# Fitting a minibinder to a C1q domain

A tryptophan in a loop, beside a largely hydrophobic strand, marks this site on a C1q domain-containing protein from Percomorphaceae. A 94-residue minibinder meets the site mainly through its second helix and fourth strand. All structures and binding effects here are computed, not measured.

Target sequence: CNSLVIHIALSLSSWAGWLSASLLATGSGYVGPFPAHTTLIFKHVDTNIGKAYNPDTGIFTAPVRGAYHFEWYIGTYGGHQASAAVLVKNSQLIFMAYEHQTSGYGTSAMGATLLLEVGDVVFVRLWENTKVFDDGSHHTTFSGHLLFTM

Starting binder: PGEVRKRLVVSIEPKYAKALAKKMAKKIRELPIKELEIDVKPLPGDRVEYKFRVLSDEDKEEMREELGEAIFSASHDFFQENGIRKSSAELEVQ

The two are predicted to dock like this:
């Protein structure tokens, strides 16, 4: 283990966004459906090291060039509307998690590792006419962190 | 004119492979393109790989954005229309 290299990377006091957040700050319920694609804003923030995530916009902005890992979990209840959430990098759709049950509760989750330049943005987009569920058990989440600088 | 290539991996049963390709092709042909090729390859574990080659006179970055939207829109609509209970679609650029 090269502790000096790790120390230098960690000594950047605002180093690398480390995000852990869930959809609802309080209560229980759905977000969506909406007639257009809508950025999900994860308002309950557990971890936001380096303040790379903006809880007013739902957008993670890369503070340094590097490889980052993101995961998003969606809580879903069965019914007429499906649940679909897409990880977006800048203007590019990357990865859709999709679930549609007729009844009952379910979870869908995906992860992606992305090479980001400084200022690249990453967020989760709720697909039009779909919905997701959350409550105090934090079913719908967005997390991410720097793996290493490049 | 420019060429854009994309790779998509979808979590679906192989029996849907051709039908989903058709749905995506229909949506992509609504874009201002000259040529479209879609190679379809079933993968283990109820996954299907799609490789797209699109030729157009459009700016490549604009075409990449439009292609991604068309692919995900067609996939979402296909999942809902066919009662797909759980799926995912991962788009790998270039």
């Amino acid at each position: 283990c090269n502790s000096l290299v790790i120390h230098i990377a960690l000594s950047l006091s605002s180093w690398a966004g480390w995000l852990s957040a869930s959809l609802l700050a309080t209560g229980s319920g759905y977000v969506g459906p909406f007639p257009a694609h809508t950025t999900l804003i994860f308002k309950h923030v557990d971890t936001n090291i380096g303040k790379a995530y903006n809880p007013d916009t739902g957008i993670f902005t890369a503070p340094v060039r590097g490889a980052y890992h993101f995961e998003w979990y969606i809580g879903t209840y069965g019914g007429h509307q499906a649940s679909a959430a897409v990880l977006v990098k800048n203007s590019q759709l990357i990865f859709m998690a999709y679930e549609h049950q007729t009844s009952g509760y379910g979870t869908s989750a995906m992860g992606a590792t992305l090479l980001l330049e400084v200022g690249d943005v990453v967020f989760v987009r709720l697909w039009e006419n779909t919905k997701v569920f959350d409550d105090g058990s934090h079913h719908t989440t967005f997390s991410g962190h720097l793996l290493f600088t490049m | 004119p420019g060429e854009v290539r994309k790779r998509l991996v979808v979590s679906i049963e192989p029996k849907y492979a051709k039908a989903l390709a058709k749905k995506m092709a229909k949506k992509i042909r609504e874009l201002p393109i000259k040529e479209l090729e879609i190679d379809v390859k079933p993968l283990p574990g109820d996954r299907v790989e799609y490789k797209f080659r699109v030729l157009s006179d459009e700016d490549k970055e604009e075409m990449r954005e439009e292609l991604g939207e068309a692919i995900f829109s067609a996939s979402h609509d296909f999942f809902q229309e066919n009662g797909i209970r759980k799926s995912s679609a991962e788009l790998e650029v270039q």

Each mutant is made from, and compared with, the working design, meaning the best binder so far. Residues belong to the binder unless marked as the target's.

## 1. E65A

Problem: What does E65A, in helix 2, do?

Solution: It is predicted to destabilize the complex severely. Glu65 touches and hydrogen-bonds to target Ser91, whereas the mutant has no reliable placement. Alanine cannot make that side-chain bond, which may contribute.

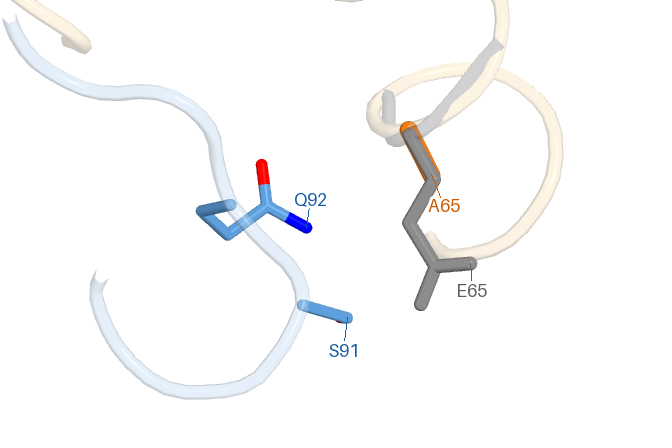
E65A overlaid on the earlier pose, with the old side chain gray, the new one orange and target Ser91 and Gln92 blue. The close-ups each come from a single predicted structure, whose polar contacts are dashed; a bond that most other predictions lack is treated as absent in the text.

## 2. F72I+S88M

Problem: How does F72I+S88M, spanning helix and strand, fare?

Solution: Strong destabilization is predicted, leaving the binding mode uncertain. Phe72 rests against target Leu93, Ile94, Met96 and Trp127, and Ser88 against target Met110. Isoleucine may underfill the hydrophobic patch, or methionine may crowd the strand.

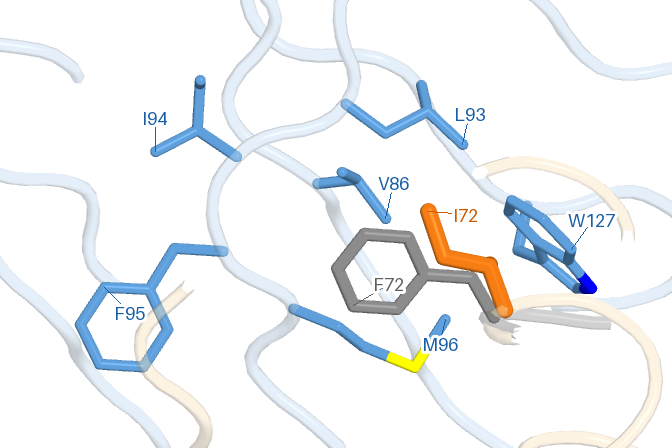
F72I overlaid near target Leu93, Met96 and Trp127.

## 3. E61Q+F72L+E90D

Problem: What follows from E61Q+F72L+E90D?

Solution: The complex is predicted to be greatly destabilized, with no dependable geometry. Glu61 grazes target Gln92, and Glu90 lies against target Phe95. Losing the Phe72 ring again is a plausible cause, though not an isolated one.

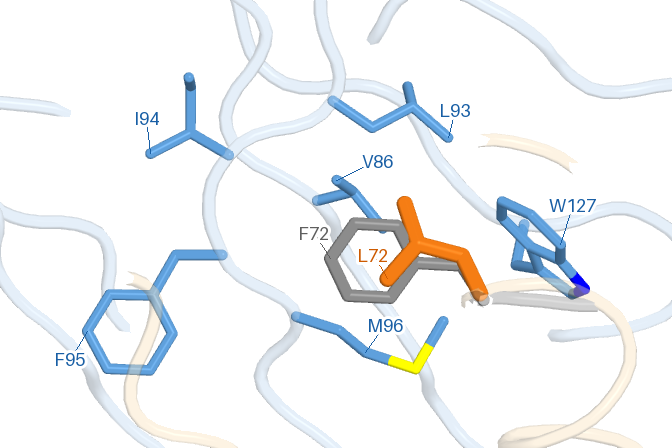
F72L overlaid near target Leu93, Met96 and Trp127.

## 4. A89E

Problem: How does strand 4 respond to A89E?

Solution: This mutation is predicted to destabilize the complex sharply. Ala89 pairs its backbone with target Met96. The mutant's position is unresolved, but a charge in these hydrophobic surroundings is probably costly.

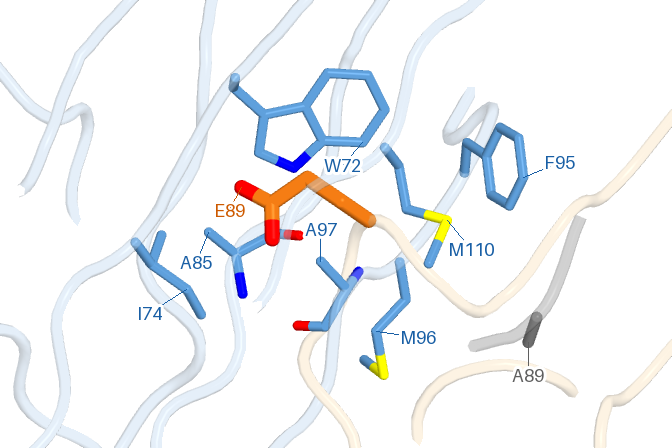
A89E overlaid near target Phe95, Met96 and Ala97.

## 5. A89F

Problem: What about A89F at the same position?

Solution: It too is predicted to destabilize the complex greatly, and the pairing with target Met96 is no longer assured. Since both charged and hydrophobic replacements fare badly, size is the likelier shared obstacle.

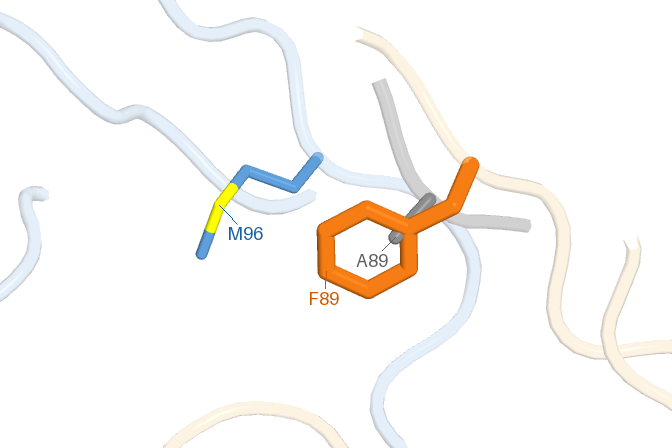
A89F with target Met96.

## 6. R85E

Problem: What does R85E do in the loop before strand 4?

Solution: The charge reversal is predicted to destabilize the complex heavily, leaving no clear bound arrangement. Arg85's backbone bond to target His100 does not explain this, though repulsion from nearby target Glu99 might.

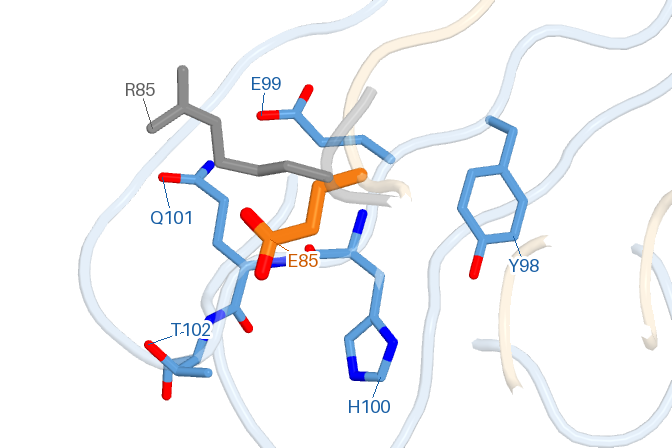
R85E overlaid near target Glu99 and His100.

## 7. F79W

Problem: How does F79W, in helix 2, fare?

Solution: It is predicted to stabilize the complex and enters the working design. Phe79 contacts target Tyr98; tryptophan keeps that contact and also reaches target Met96. The larger ring probably buries more hydrophobic surface.

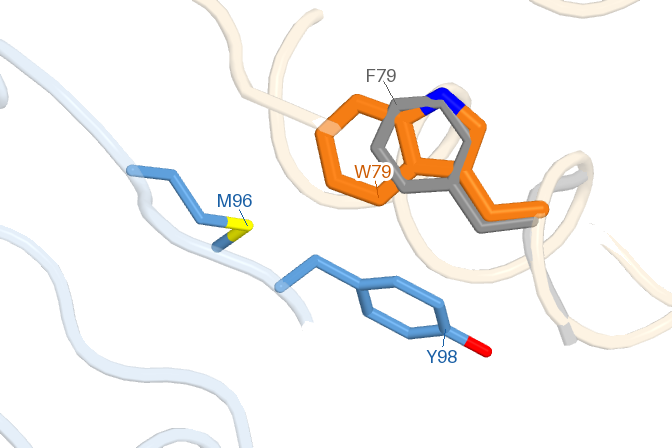
F79W with target Met96 and Tyr98.

## 8. E65G+V93F

Problem: What happens with E65G+V93F?

Solution: The pair is predicted to destabilize the complex severely. Glu65 bonds to target Ser91, and Val93, in strand 4, touches target Ile94. Glycine may loosen the helix or phenylalanine may clash, but no trustworthy structure distinguishes these possibilities.

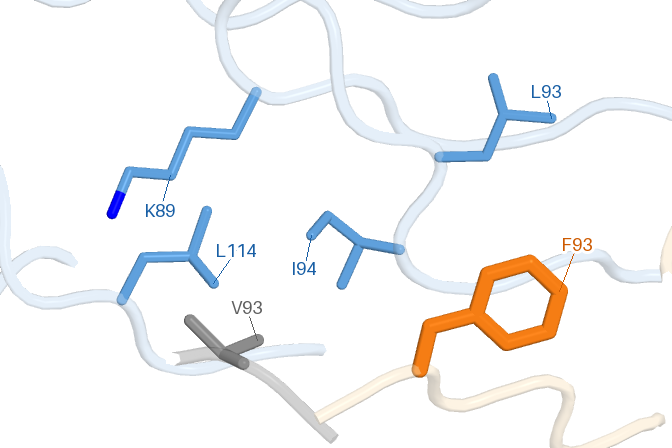
V93F overlaid near target Leu93 and Ile94.

## 9. E61H+S73R+L91I

Problem: Which way does E61H+S73R+L91I shift stability?

Solution: Marked destabilization is predicted, with the new contacts unknown. In the working design, Glu61 hydrogen-bonds to target Gln92, Ser73 brushes target Trp127, and Leu91 pairs backbones with target Ile94. Disturbing any of these could be responsible.

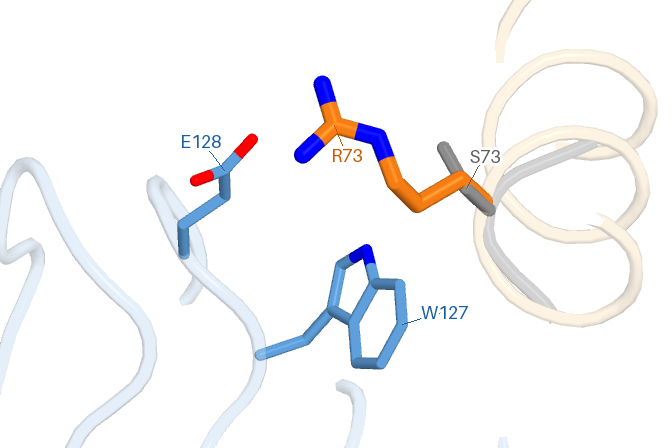
S73R overlaid near target Trp127 and Glu128.

## 10. R64F+F72W

Problem: How does helix 2 respond to R64F+F72W?

Solution: These mutations are predicted to destabilize the complex greatly, and the binder cannot be placed reliably. Arg64 only skims target Gln92, while Phe72 nestles among target Leu93, Met96 and Trp127. Tryptophan may overfill that space, although R64F could also matter.

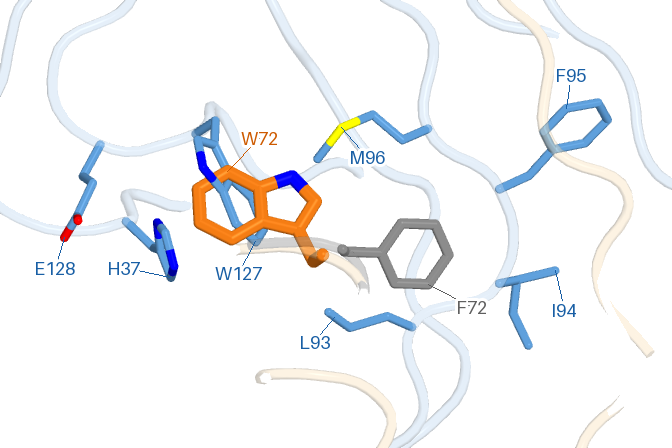
F72W overlaid near target Leu93, Met96 and Trp127.

## 11. S87Y

Problem: What is the effect of S87Y, in strand 4?

Solution: The prediction is a strongly destabilized complex of uncertain shape. Ser87 shares a backbone hydrogen bond with target Tyr98, and a bulky ring may keep the strands from approaching closely.

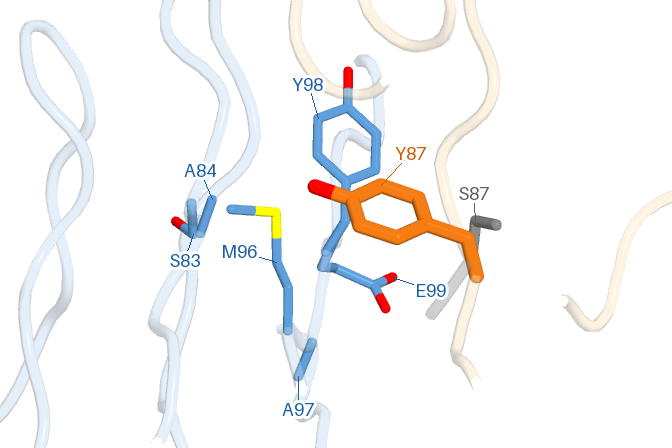
S87Y overlaid near target Ala97, Tyr98 and Glu99.

## 12. E61D+R64E+E69Y

Problem: What comes of E61D+R64E+E69Y, all in helix 2?

Solution: The trio is predicted to stabilize the complex and is carried forward. Glu69 touches target Leu93 and forms a salt bridge with target Arg125. Tyr69 hydrogen-bonds to that arginine instead, while its ring meets target His37, Leu93 and Trp127.

Asp61 loses Glu61's bond to target Gln92, and position 64 still only grazes that residue. Glu65 also loses its bond to target Ser91, so that bond appears dispensable here. Tyrosine's broader contact may outweigh these losses, but its share is not isolated.

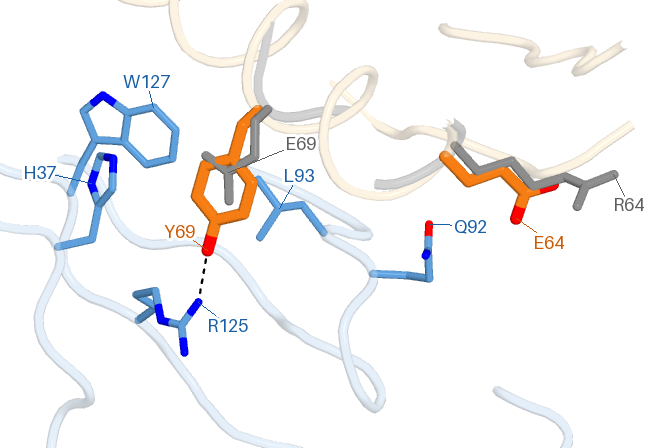
E69Y+R64E with target His37, Gln92, Leu93, Arg125 and Trp127.

## 13. H76F+A89M+E90M

Problem: How does H76F+A89M+E90M compare?

Solution: It is predicted to destabilize the complex sharply, with no settled interface. His76, in helix 2, contacts target Tyr98, Trp127 and Thr130, and Glu90 contacts target Phe95. Earlier single mutants make enlarging Ala89, opposite target Met96, the leading suspect.

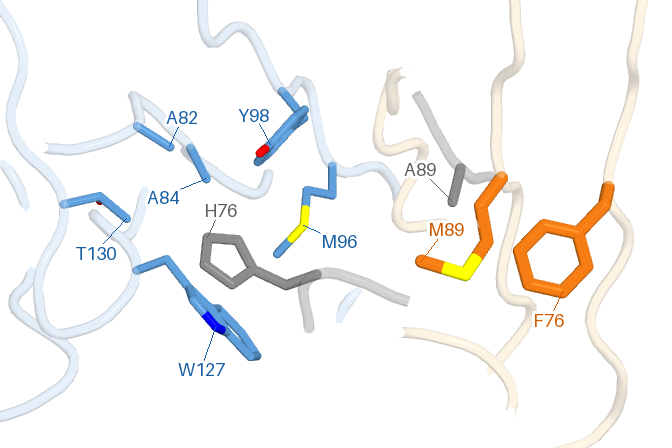
H76F+A89M overlaid near target Met96, Tyr98 and Trp127.

## 14. H76F+E90R

Problem: And what does H76F+E90R do?

Solution: This pair is predicted to stabilize the complex and joins the working design. Phe76 keeps histidine's partners and adds target Ala82 and Ala84, which plausibly suit a less polar ring. Arg90, like glutamate, lies against target Phe95.

Nearby, Gln80 trades packing against target Tyr98 for hydrogen bonds to it and target His100, and Ile84's backbone gains a bond to the same tyrosine. Neither mutation earns sole credit, but H76F now seems unlikely to explain the previous mutant's result.

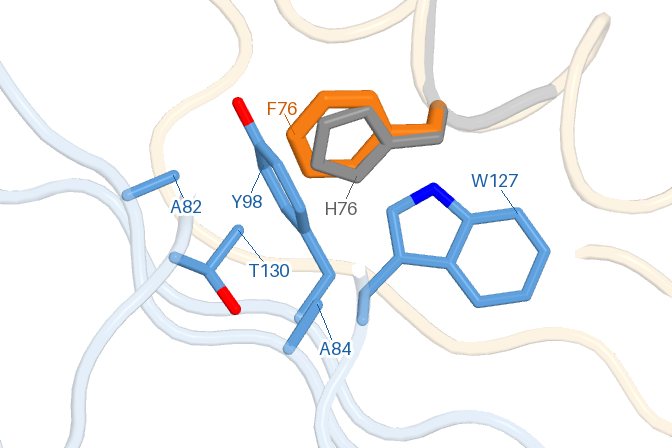
H76F with target Ala82, Ala84, Tyr98, Trp127 and Thr130.

## 15. Q80K+I84S+R90I

Problem: What follows from Q80K+I84S+R90I, across helix, loop and strand?

Solution: Severe destabilization is predicted, without a credible bound structure. Gln80 and Ile84 both engage target Tyr98, so lysine may disrupt hydrogen bonding and serine may remove hydrophobic cover. Branched Ile90 might also fit target Phe95 poorly.

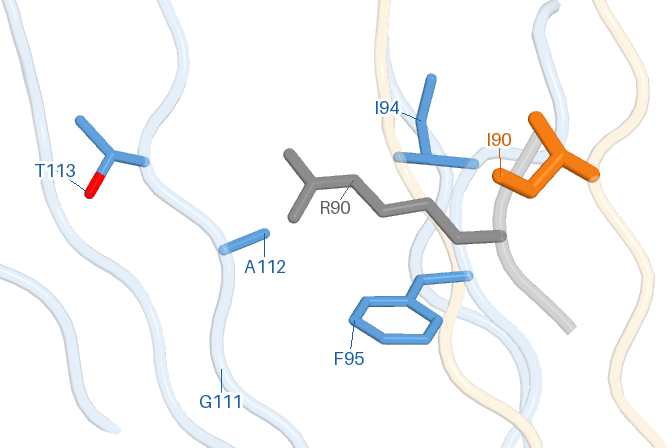
R90I overlaid near target Ile94 and Phe95.

## 16. F72E+A89V

Problem: How does F72E+A89V fare?

Solution: The complex is predicted to be greatly destabilized, and its contacts cannot be assigned. Glutamate would bring charge to Phe72's hydrophobic patch, while valine may crowd the backbone pairing with target Met96.

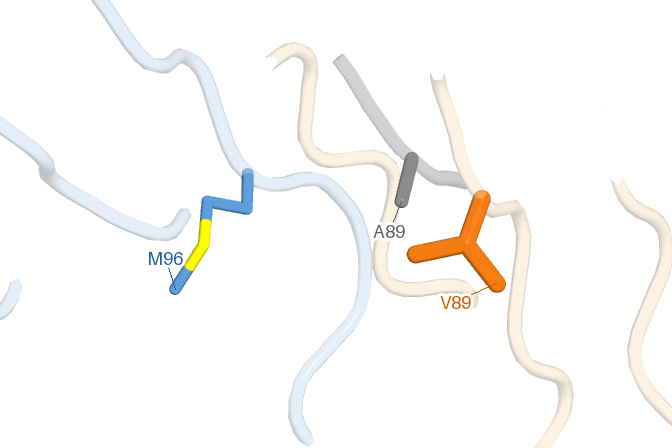
A89V overlaid near target Met96.

## 17. F76D+I84V+A89Q

Problem: What happens with F76D+I84V+A89Q?

Solution: Together they are predicted to destabilize the complex heavily, leaving its arrangement in doubt. Aspartate removes the ring touching target Tyr98 and Trp127, valine shortens another neighbor of that tyrosine, and glutamine enlarges position 89. Each could contribute.

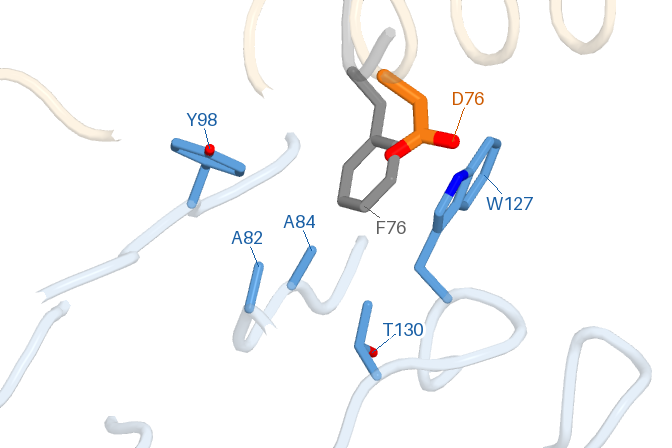
F76D overlaid near target Ala82, Ala84, Tyr98 and Trp127.

## 18. Y69W+S88Y

Problem: What is the effect of Y69W+S88Y?

Solution: It is predicted to destabilize the complex strongly, with no convincing placement. Tryptophan lacks the hydroxyl that Tyr69 can offer target Arg125, and Tyr88 may be too large beside target Met110. The two effects cannot be separated.

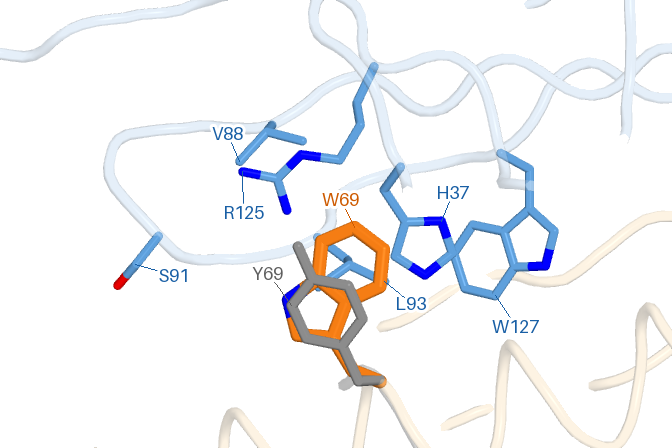
Y69W with target His37, Leu93, Arg125 and Trp127.

## What this target wants

The best design carries E61D+R64E+E69Y+H76F+F79W+E90R and is predicted to form a far more stable complex than the starting binder.

Final binder: PGEVRKRLVVSIEPKYAKALAKKMAKKIRELPIKELEIDVKPLPGDRVEYKFRVLSDEDKDEMEEELGYAIFSASFDFWQENGIRKSSARLEVQ

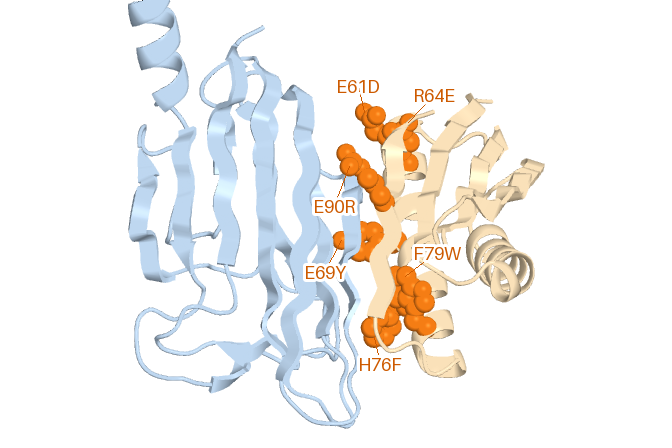
The final complex, with the target pale blue, the binder pale orange and the mutated side chains as orange spheres.

The predictions favor an aromatic helix face over target Leu93, Met96, Tyr98 and Trp127. Tyr69 combines a ring with a hydrogen bond, Phe72 and Phe76 cover hydrophobic surface, and Trp79 extends that cover. Only F79W shows a predicted gain on its own.

They also favor backbone pairing from Arg85, Ser87, Ala89 and Leu91 to target His100, Tyr98, Met96 and Ile94, respectively. Gln80's hydrogen bonds, Ile84's contact with target Tyr98 and a salt bridge from Lys86 to target Glu99 accompany this pairing.

Single mutants argue for keeping positions 87 and 89 small, and against alanine at 65 or glutamate at 85. Combined mutants warn, less conclusively, against replacing Phe72 or enlarging Ser88.